Substitutions in a nanobody against a bacterial DUF4160 protein

An aspartate on a helix of the target, a bacterial DUF4160 domain-containing protein, stood out in the site: the starting nanobody met it with a salt bridge, a hydrogen bond and a leucine side chain. All structures here were computed rather than measured, so every effect on binding is a prediction.

Target sequence: MPTVLYISGWRLFFYSNEGSEPIHIHAQKADMECKFWILSEEVDIKEAFSFNLSTSGRKEIRKIIFKNFDLIVDSWNAYFNK

Starting nanobody: QVQLVESGGGLVQAGGSLRLSCAASGSISRNNLMGWYRQAPGKQRELVAAILTKGTTAYADSVKGRFTISRDNAKNTVYLQMNSLKPGDTAVYYCNLVAFERGKSYEYWGQGTQVTVSS

Backbone model:
């Protein structure tokens, strides 16, 4: 489970076996877990699922993903050789 | 096997500058993510800056505008230019490399270099 970035207590990562899925990012902080689909052409995200994700946690992780959008997209493509 | 060697840390007065370097050696993938993290006593390790082989960067909000990350791909070396240093920048700075290889990744860390900013 390669980590892409650690930011503000969030660990952003990919699973190595999910390269055939649409581009996405997993994130976890404390007992919060989530997955977001990355809509690279729209520069947007959609929540795939979450566990124990608070309202403030959701706002925080969404901001982090948008702030680091290009790095996340480029890391996915580099990791999965696309 | 990848080894990371940091240099450039030390003691500096507030308002000063330092330049950190981290040289990677060994079998390094063509595509990788290099960066700097820092950890102050009692705190979590946190991102300072990161840069992909192709040049895409990310910065922590607390250092944006003051720190600049760059890399020399021919030397597999990443640099962190730290300007306008504040006491709150005091930490151990760790070099990090994430090597991408056919849907696998390997993560490597340096031993860290101390940066101390006196007031």

Numbering runs sequentially along each chain, not by an antibody scheme. The aspartate was target D74, approached by CDR2 residues L52, K54 and T56. Binder L33 in CDR1 and framework residues Y37, L47 and W109 lay along the target strand from V4 to I7, while CDR3 reached target P2, A78 and Y79. Each step altered the parent, meaning the best design so far, which was initially the starting nanobody.

Step 1 combined N31F in CDR1 with G103S and S105T in CDR3. Predicted binding by this variant trailed far behind that of the parent. Binder N31 had only grazed target A78, G103 had brushed target S16 and Y79, and S105 had rested against target P2 and Y79. Each replacement added bulk, but the variant could not be placed reliably on the target, so no particular clash could be identified. The parent was kept.

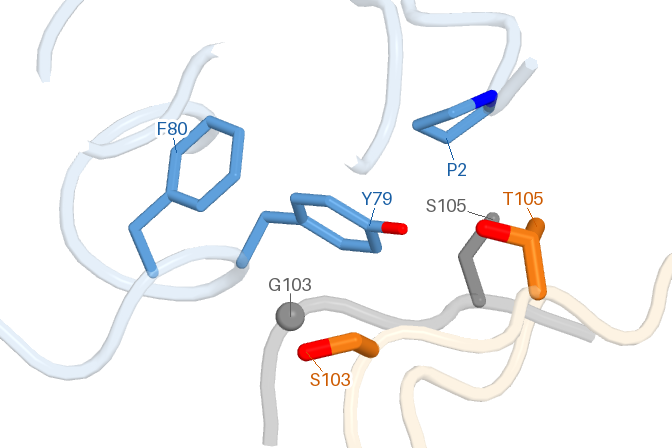
S105T and G103S near target P2, Y79 and F80, with old side chains in gray, new ones in orange and target residues in blue. Only one of the repeated predictions is pictured each time, with dashes for its possible hydrogen bonds; the discussion ignores those that don't recur across predictions.

Step 2 swapped in K54L and T56N, and the nanobody ended up a much weaker binder in the model. In the parent, K54 formed the salt bridge to target D74, while T56 hydrogen-bonded to it and lay against target D70 and L71. Leucine has no charge to offer a carboxylate, and asparagine is shaped differently from threonine. Either change could have disturbed the contact with D74, though no dependable binding geometry emerged to show it.

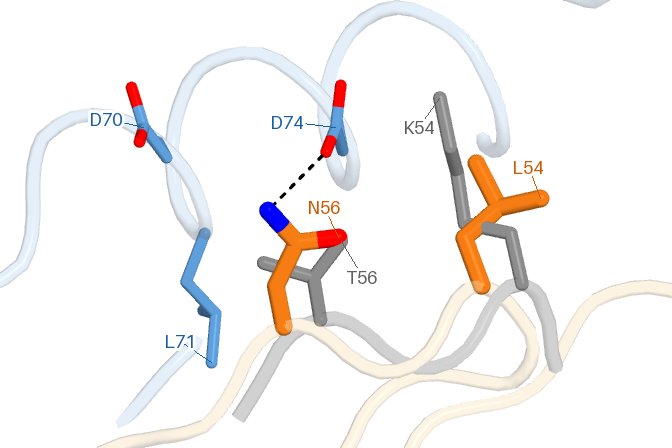
T56N and K54L beside target D70, L71 and D74.

Carrying L52F and F100G in step 3, the binder was expected to attach far less firmly. Binder L52 had fitted against target L71, D74 and S75, and F100 had covered target A78 and Y79. The pair put a rigid ring at one contact and removed the side chain at the other. Crowding and lost nonpolar surface were both plausible causes, but the variant's position on the target was too uncertain to tell.

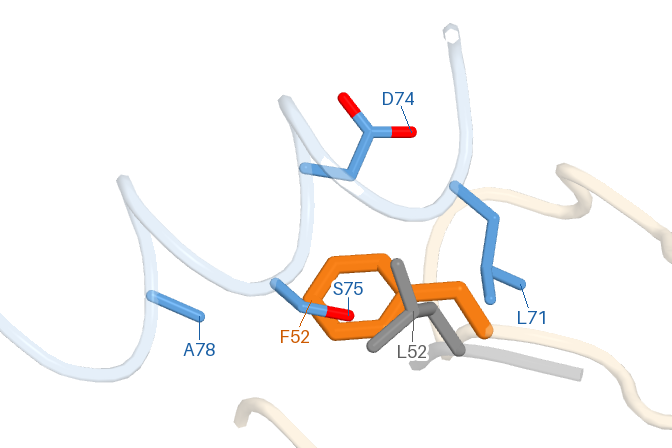
L52F with target L71, D74, S75 and A78.

On the prediction for step 4, K54S with K104E would make binding weaker. Binder S54 hardly reached target D74, and the salt bridge was gone. In CDR3, E104 made a backbone hydrogen bond to target Y79, which the lysine had only skimmed. Binder F100 also gained contact with target P2, and the G103 backbone bonded to target S16. These additions apparently did not make up for the lost charge pair, although the glutamate may have carried its own cost.

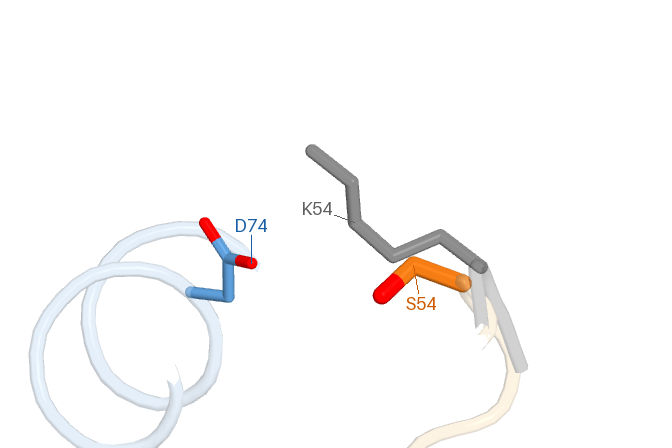
K54S opposite target D74.

Step 5 introduced L33G and T57N, and modelled binding fell far short of the parent's. Binder L33 had leaned on target V4, whereas glycine kept no consistent contact. Binder L47 also lost target I7, though N31 settled against target A78. Position 57 in CDR2 stayed at the fringe of target L71 with either side chain. The likelier cause was therefore the loss of the leucine, which seemed to support packing along the strand.

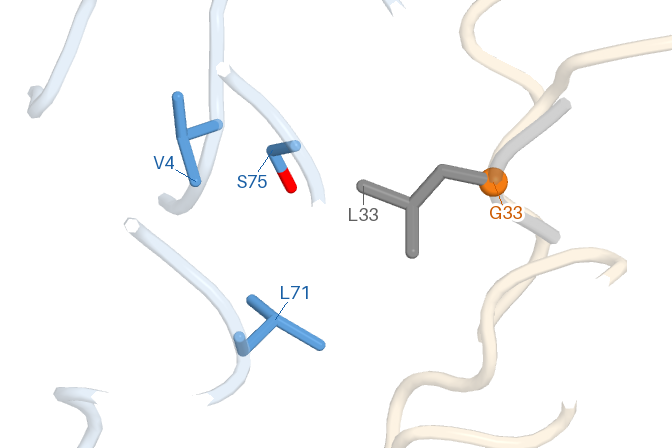
L33G near target V4, L71 and S75.

With L52Q, F100L and K104W swapped in at step 6, the result was a far weaker predicted binder. No trustworthy complex was obtained. Glutamine put a polar amide where binder L52 had met target L71, leucine replaced the ring lying on target A78 and Y79, and tryptophan added bulk at the edge of Y79. Their effects could not be separated.

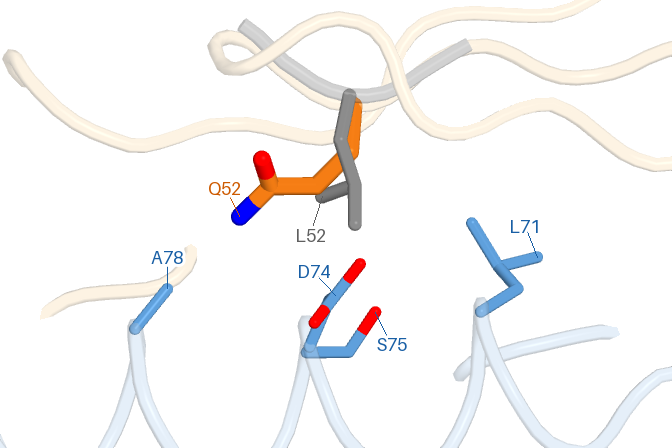
L52Q facing target L71, D74, S75 and A78.

Carrying L33I and E107D in step 7, the nanobody was predicted to hold the target much less firmly. Both substitutions preserved chemical class. Isoleucine, however, branches closer to the backbone than the leucine that had met target V4, and aspartate is shorter than the CDR3 glutamate that had just reached target T3 and Y6. Shape or reach may have mattered, but the model offered no credible arrangement to inspect.

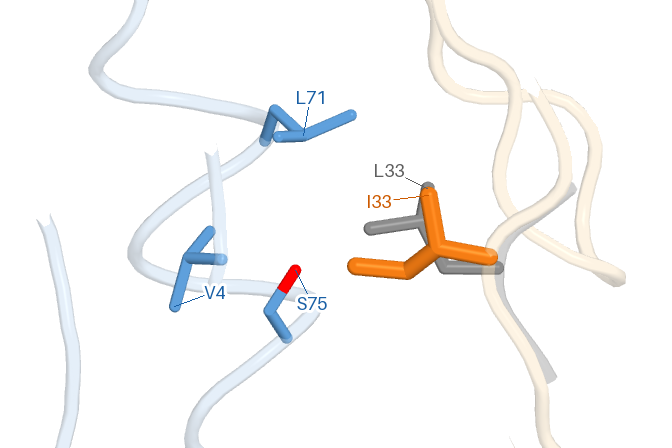
L33I alongside target V4, L71 and S75.

In step 8, T56S, A99L and G103R were computed to make binding weaker. Binder S56 kept the hydrogen bond to target D74 but no longer lay against target D70 and L71. Position 99 made no lasting contact before or after, and R103 stayed as peripheral to target S16 and Y79 as the glycine had been. The visible loss suggested that threonine's methyl group was useful alongside its hydroxyl, though the CDR3 substitutions could also have contributed.

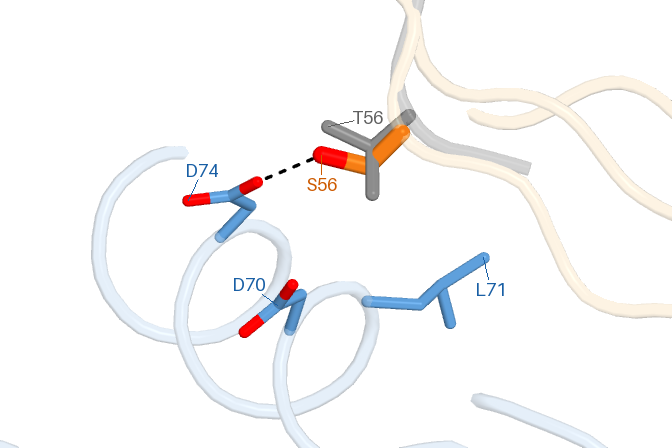
T56S next to target D70, L71 and D74.

Step 9 brought together K54S, T56S and K104E, and predicted binding lagged far behind the parent's. This was the step 4 variant plus T56S, and that addition turned a plain decline into a large one, with no well-defined complex. With the salt bridge to target D74 already removed, CDR2 probably could not also spare the threonine's packing on target D70 and L71.

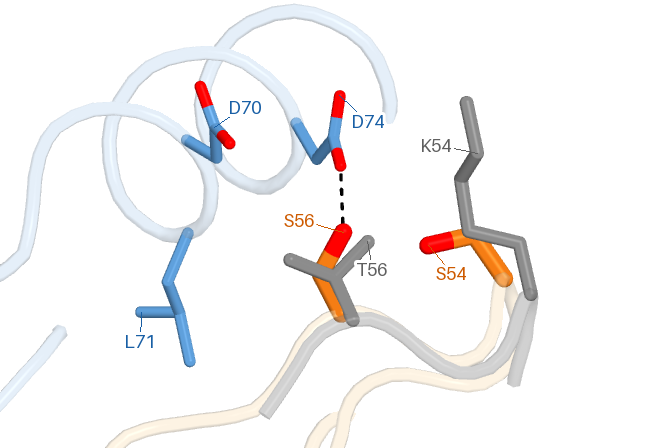
T56S and K54S around target D70, L71 and D74.

Swapping in V98F and G103Y at step 10 gave a much weaker binder in the calculation. Binder V98 had been in glancing contact with target T3, and G103 with target S16 and Y79. Aromatic rings might have crowded these margins or reshaped CDR3, but the placement was too doubtful for contacts to explain the result. The starting nanobody remained the parent.

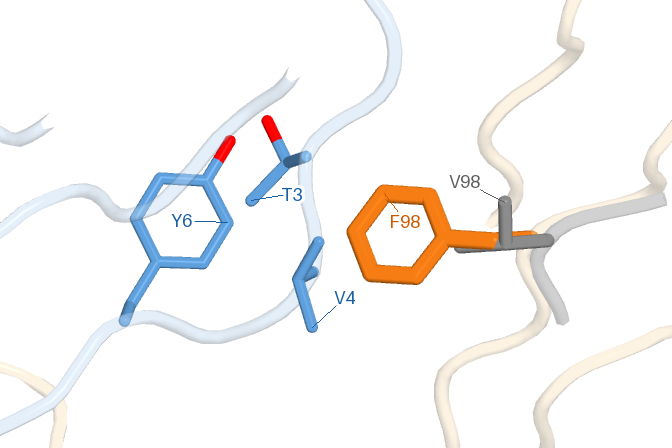
V98F near target T3, V4 and Y6.

Carrying F100L and S105L in step 11, the binder was expected to attach more firmly. Binder L105 kept the serine's contacts with target P2 and Y79, added target F14, and made a backbone hydrogen bond to target S16. L100 stayed on target Y79 but gave up A78, which binder N31 now met. The backbone of binder V98 bonded to target Y79, and E107 bonded to the backbone of target T3, while binder D61 lost its packing on target K67.

A leucine at 105 plausibly suited the proline and aromatic rings better than a small hydroxyl had, although neither substitution was tested alone. The presence of F100L in step 6 showed that a poor combination need not rule out each of its members. Both leucines were carried forward in the new parent.

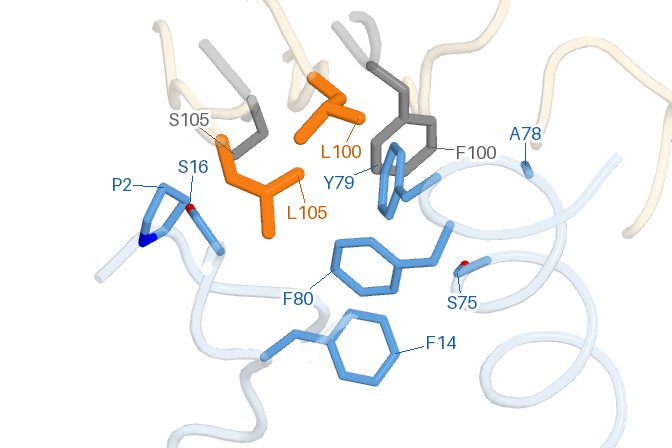
S105L and F100L among target P2, F14, S16, S75, A78, Y79 and F80.

On the prediction for step 12, L33I with L52D would make binding far weaker. In this parent, binder L33 touched target V4 and L71, and L52 still lay on target L71, D74 and S75. Aspartate brought a negative charge toward D74 and removed nonpolar surface from L71. Repulsion was a reasonable guess in the absence of a reliable structure, but L33I had also been part of the large decline in step 7.

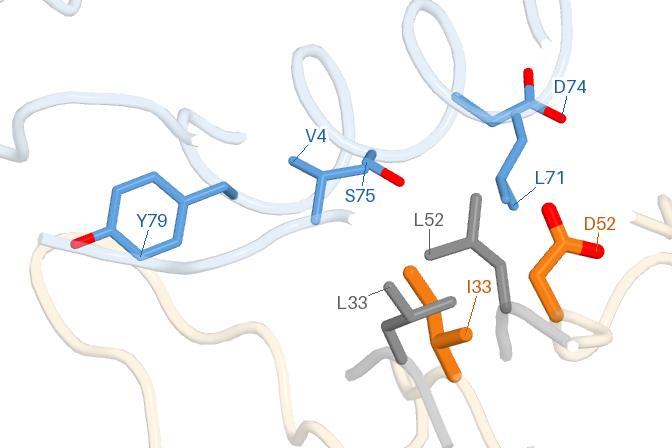
L33I and L52D with target V4, L71, D74, S75 and Y79.

Step 13 tried T56K, A99T and L100I, and computed binding dropped well below that of the parent, by a large margin. Lysine might seem suited to target D70 and D74, but it replaced the compact threonine that both packed and hydrogen-bonded there. The other substitutions put β-branched residues side by side in CDR3, where A99 had grazed target Y79 and L100 had rested on it. The complex was left unresolved, as was the cause.

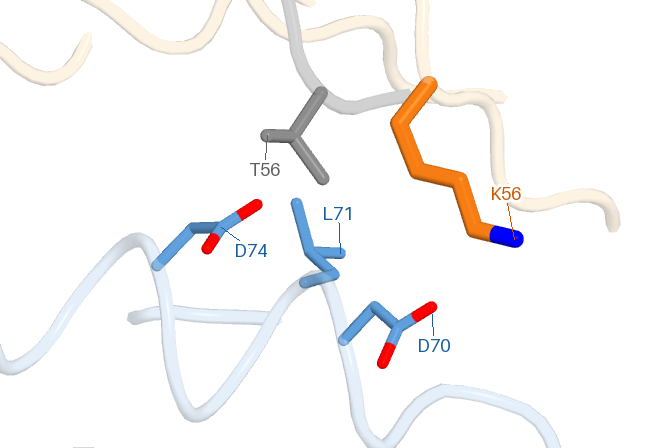
T56K close to target D70, L71 and D74.

With L33R, A50P and L105V swapped in at step 14, the nanobody came out a far weaker predicted binder. Arginine placed a charge where binder L33 had met the nonpolar target V4 and L71. Proline constrained the CDR2 backbone at a position only lightly touching target L5 and L71, and valine shortened the side chain that had reached target P2, F14 and Y79. Any of these could have contributed, and no convincing binding mode was found.

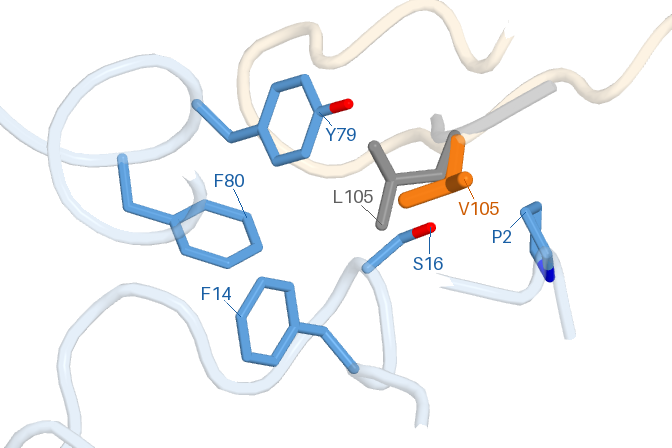
L105V, with the variant laid onto the parent's pose, near target P2, F14, S16, Y79 and F80.

Carrying V98I, G103A and L105M in step 15, the binder was predicted to attach more firmly. It also shifted on the target. Binder I98 lay against target T3, in place of the valine's backbone bond to target Y79. Neither A103 nor M105 held a persistent contact, so the light touch of G103 on target S16 and all the contacts of L105 were gone. Instead, binder L100 spread onto target S75 and A78, and R102 hydrogen-bonded to the backbone of target S16. The backbone bonds from binder L47 to target Y6 and from binder E107 to the backbone of target T3 were lost.

The gain may have come from reseating CDR3 as a whole, since the contacts did not single out any substitution. This variant became the parent.

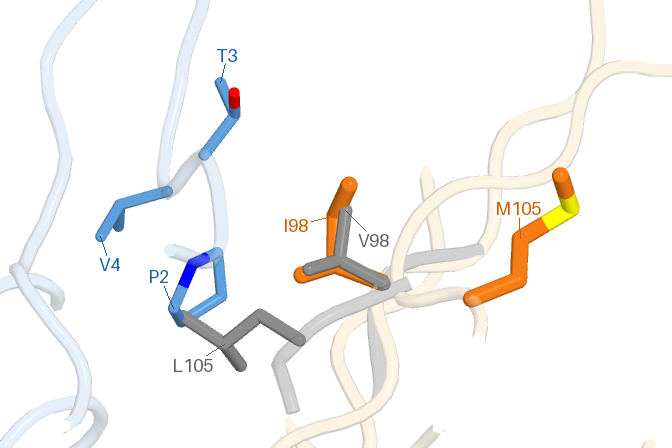
L105M and V98I, with the old binder laid onto the new pose, near target P2, T3 and V4.

In step 16, L52I, A58T and R102F were predicted to make binding weaker. Binder I52 kept target D74 and S75 but lost L71. F102 moved to target F80, giving up the arginine's packing and hydrogen bond at target S16. T58 retained target L71 and added a hydrogen bond to target N68, while M105 gained the contact with target P2 that binder Y106 lost. The losses at L71 and S16 probably outweighed the additions, and the parent was retained.

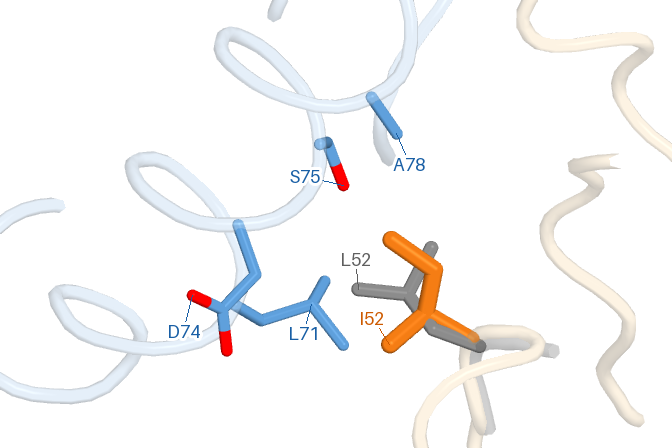
L52I beside target L71, D74, S75 and A78.

The best design overall was the step 15 variant, which differed from the start by V98I, F100L, G103A and S105M, all in CDR3. Its predicted binding was far better than the starting nanobody's, and its interface was modelled with confidence.

Final nanobody: QVQLVESGGGLVQAGGSLRLSCAASGSISRNNLMGWYRQAPGKQRELVAAILTKGTTAYADSVKGRFTISRDNAKNTVYLQMNSLKPGDTAVYYCNLIALERAKMYEYWGQGTQVTVSS

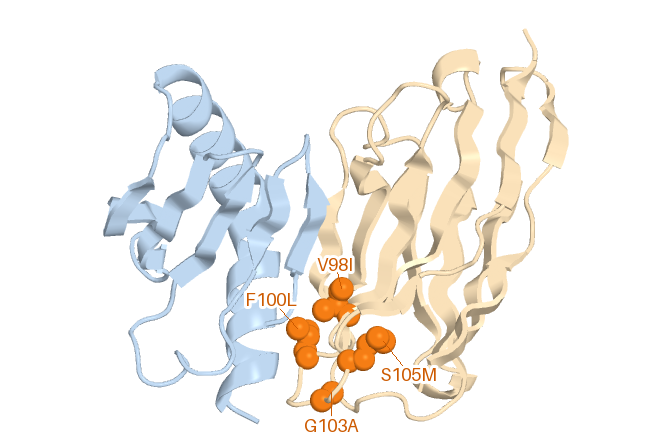
The whole final complex, with the target in pale blue, the binder in pale orange and side chains that differ from the start as orange spheres.

The predictions favored a binder that met target D74 with a positive side chain at 54 and a threonine at 56, supplying both a hydroxyl and packing surface. They favored leucines at 33 and 52 against target V4 and L71, since every variant replacing either fared worse, even with isoleucine, although always alongside other substitutions. The framework also carried the interface, with Y37, L47 and W109 on target L5 to I7, and D61 paired with target K67, but these positions were never varied.

CDR3 was where the predictions found room for improvement. The favored loop set aliphatic I98 against target T3 and L100 against target S75, A78 and Y79, with binder R102 bonding to the backbone of target S16, Y106 on target M1 and P2, and E107 bonding to target T3 and Y6. The modelled results argued against removing the charge at 54, shrinking T56, putting polar or charged groups at 33 or 52, and, more tentatively, adding large side chains at 98 or 103.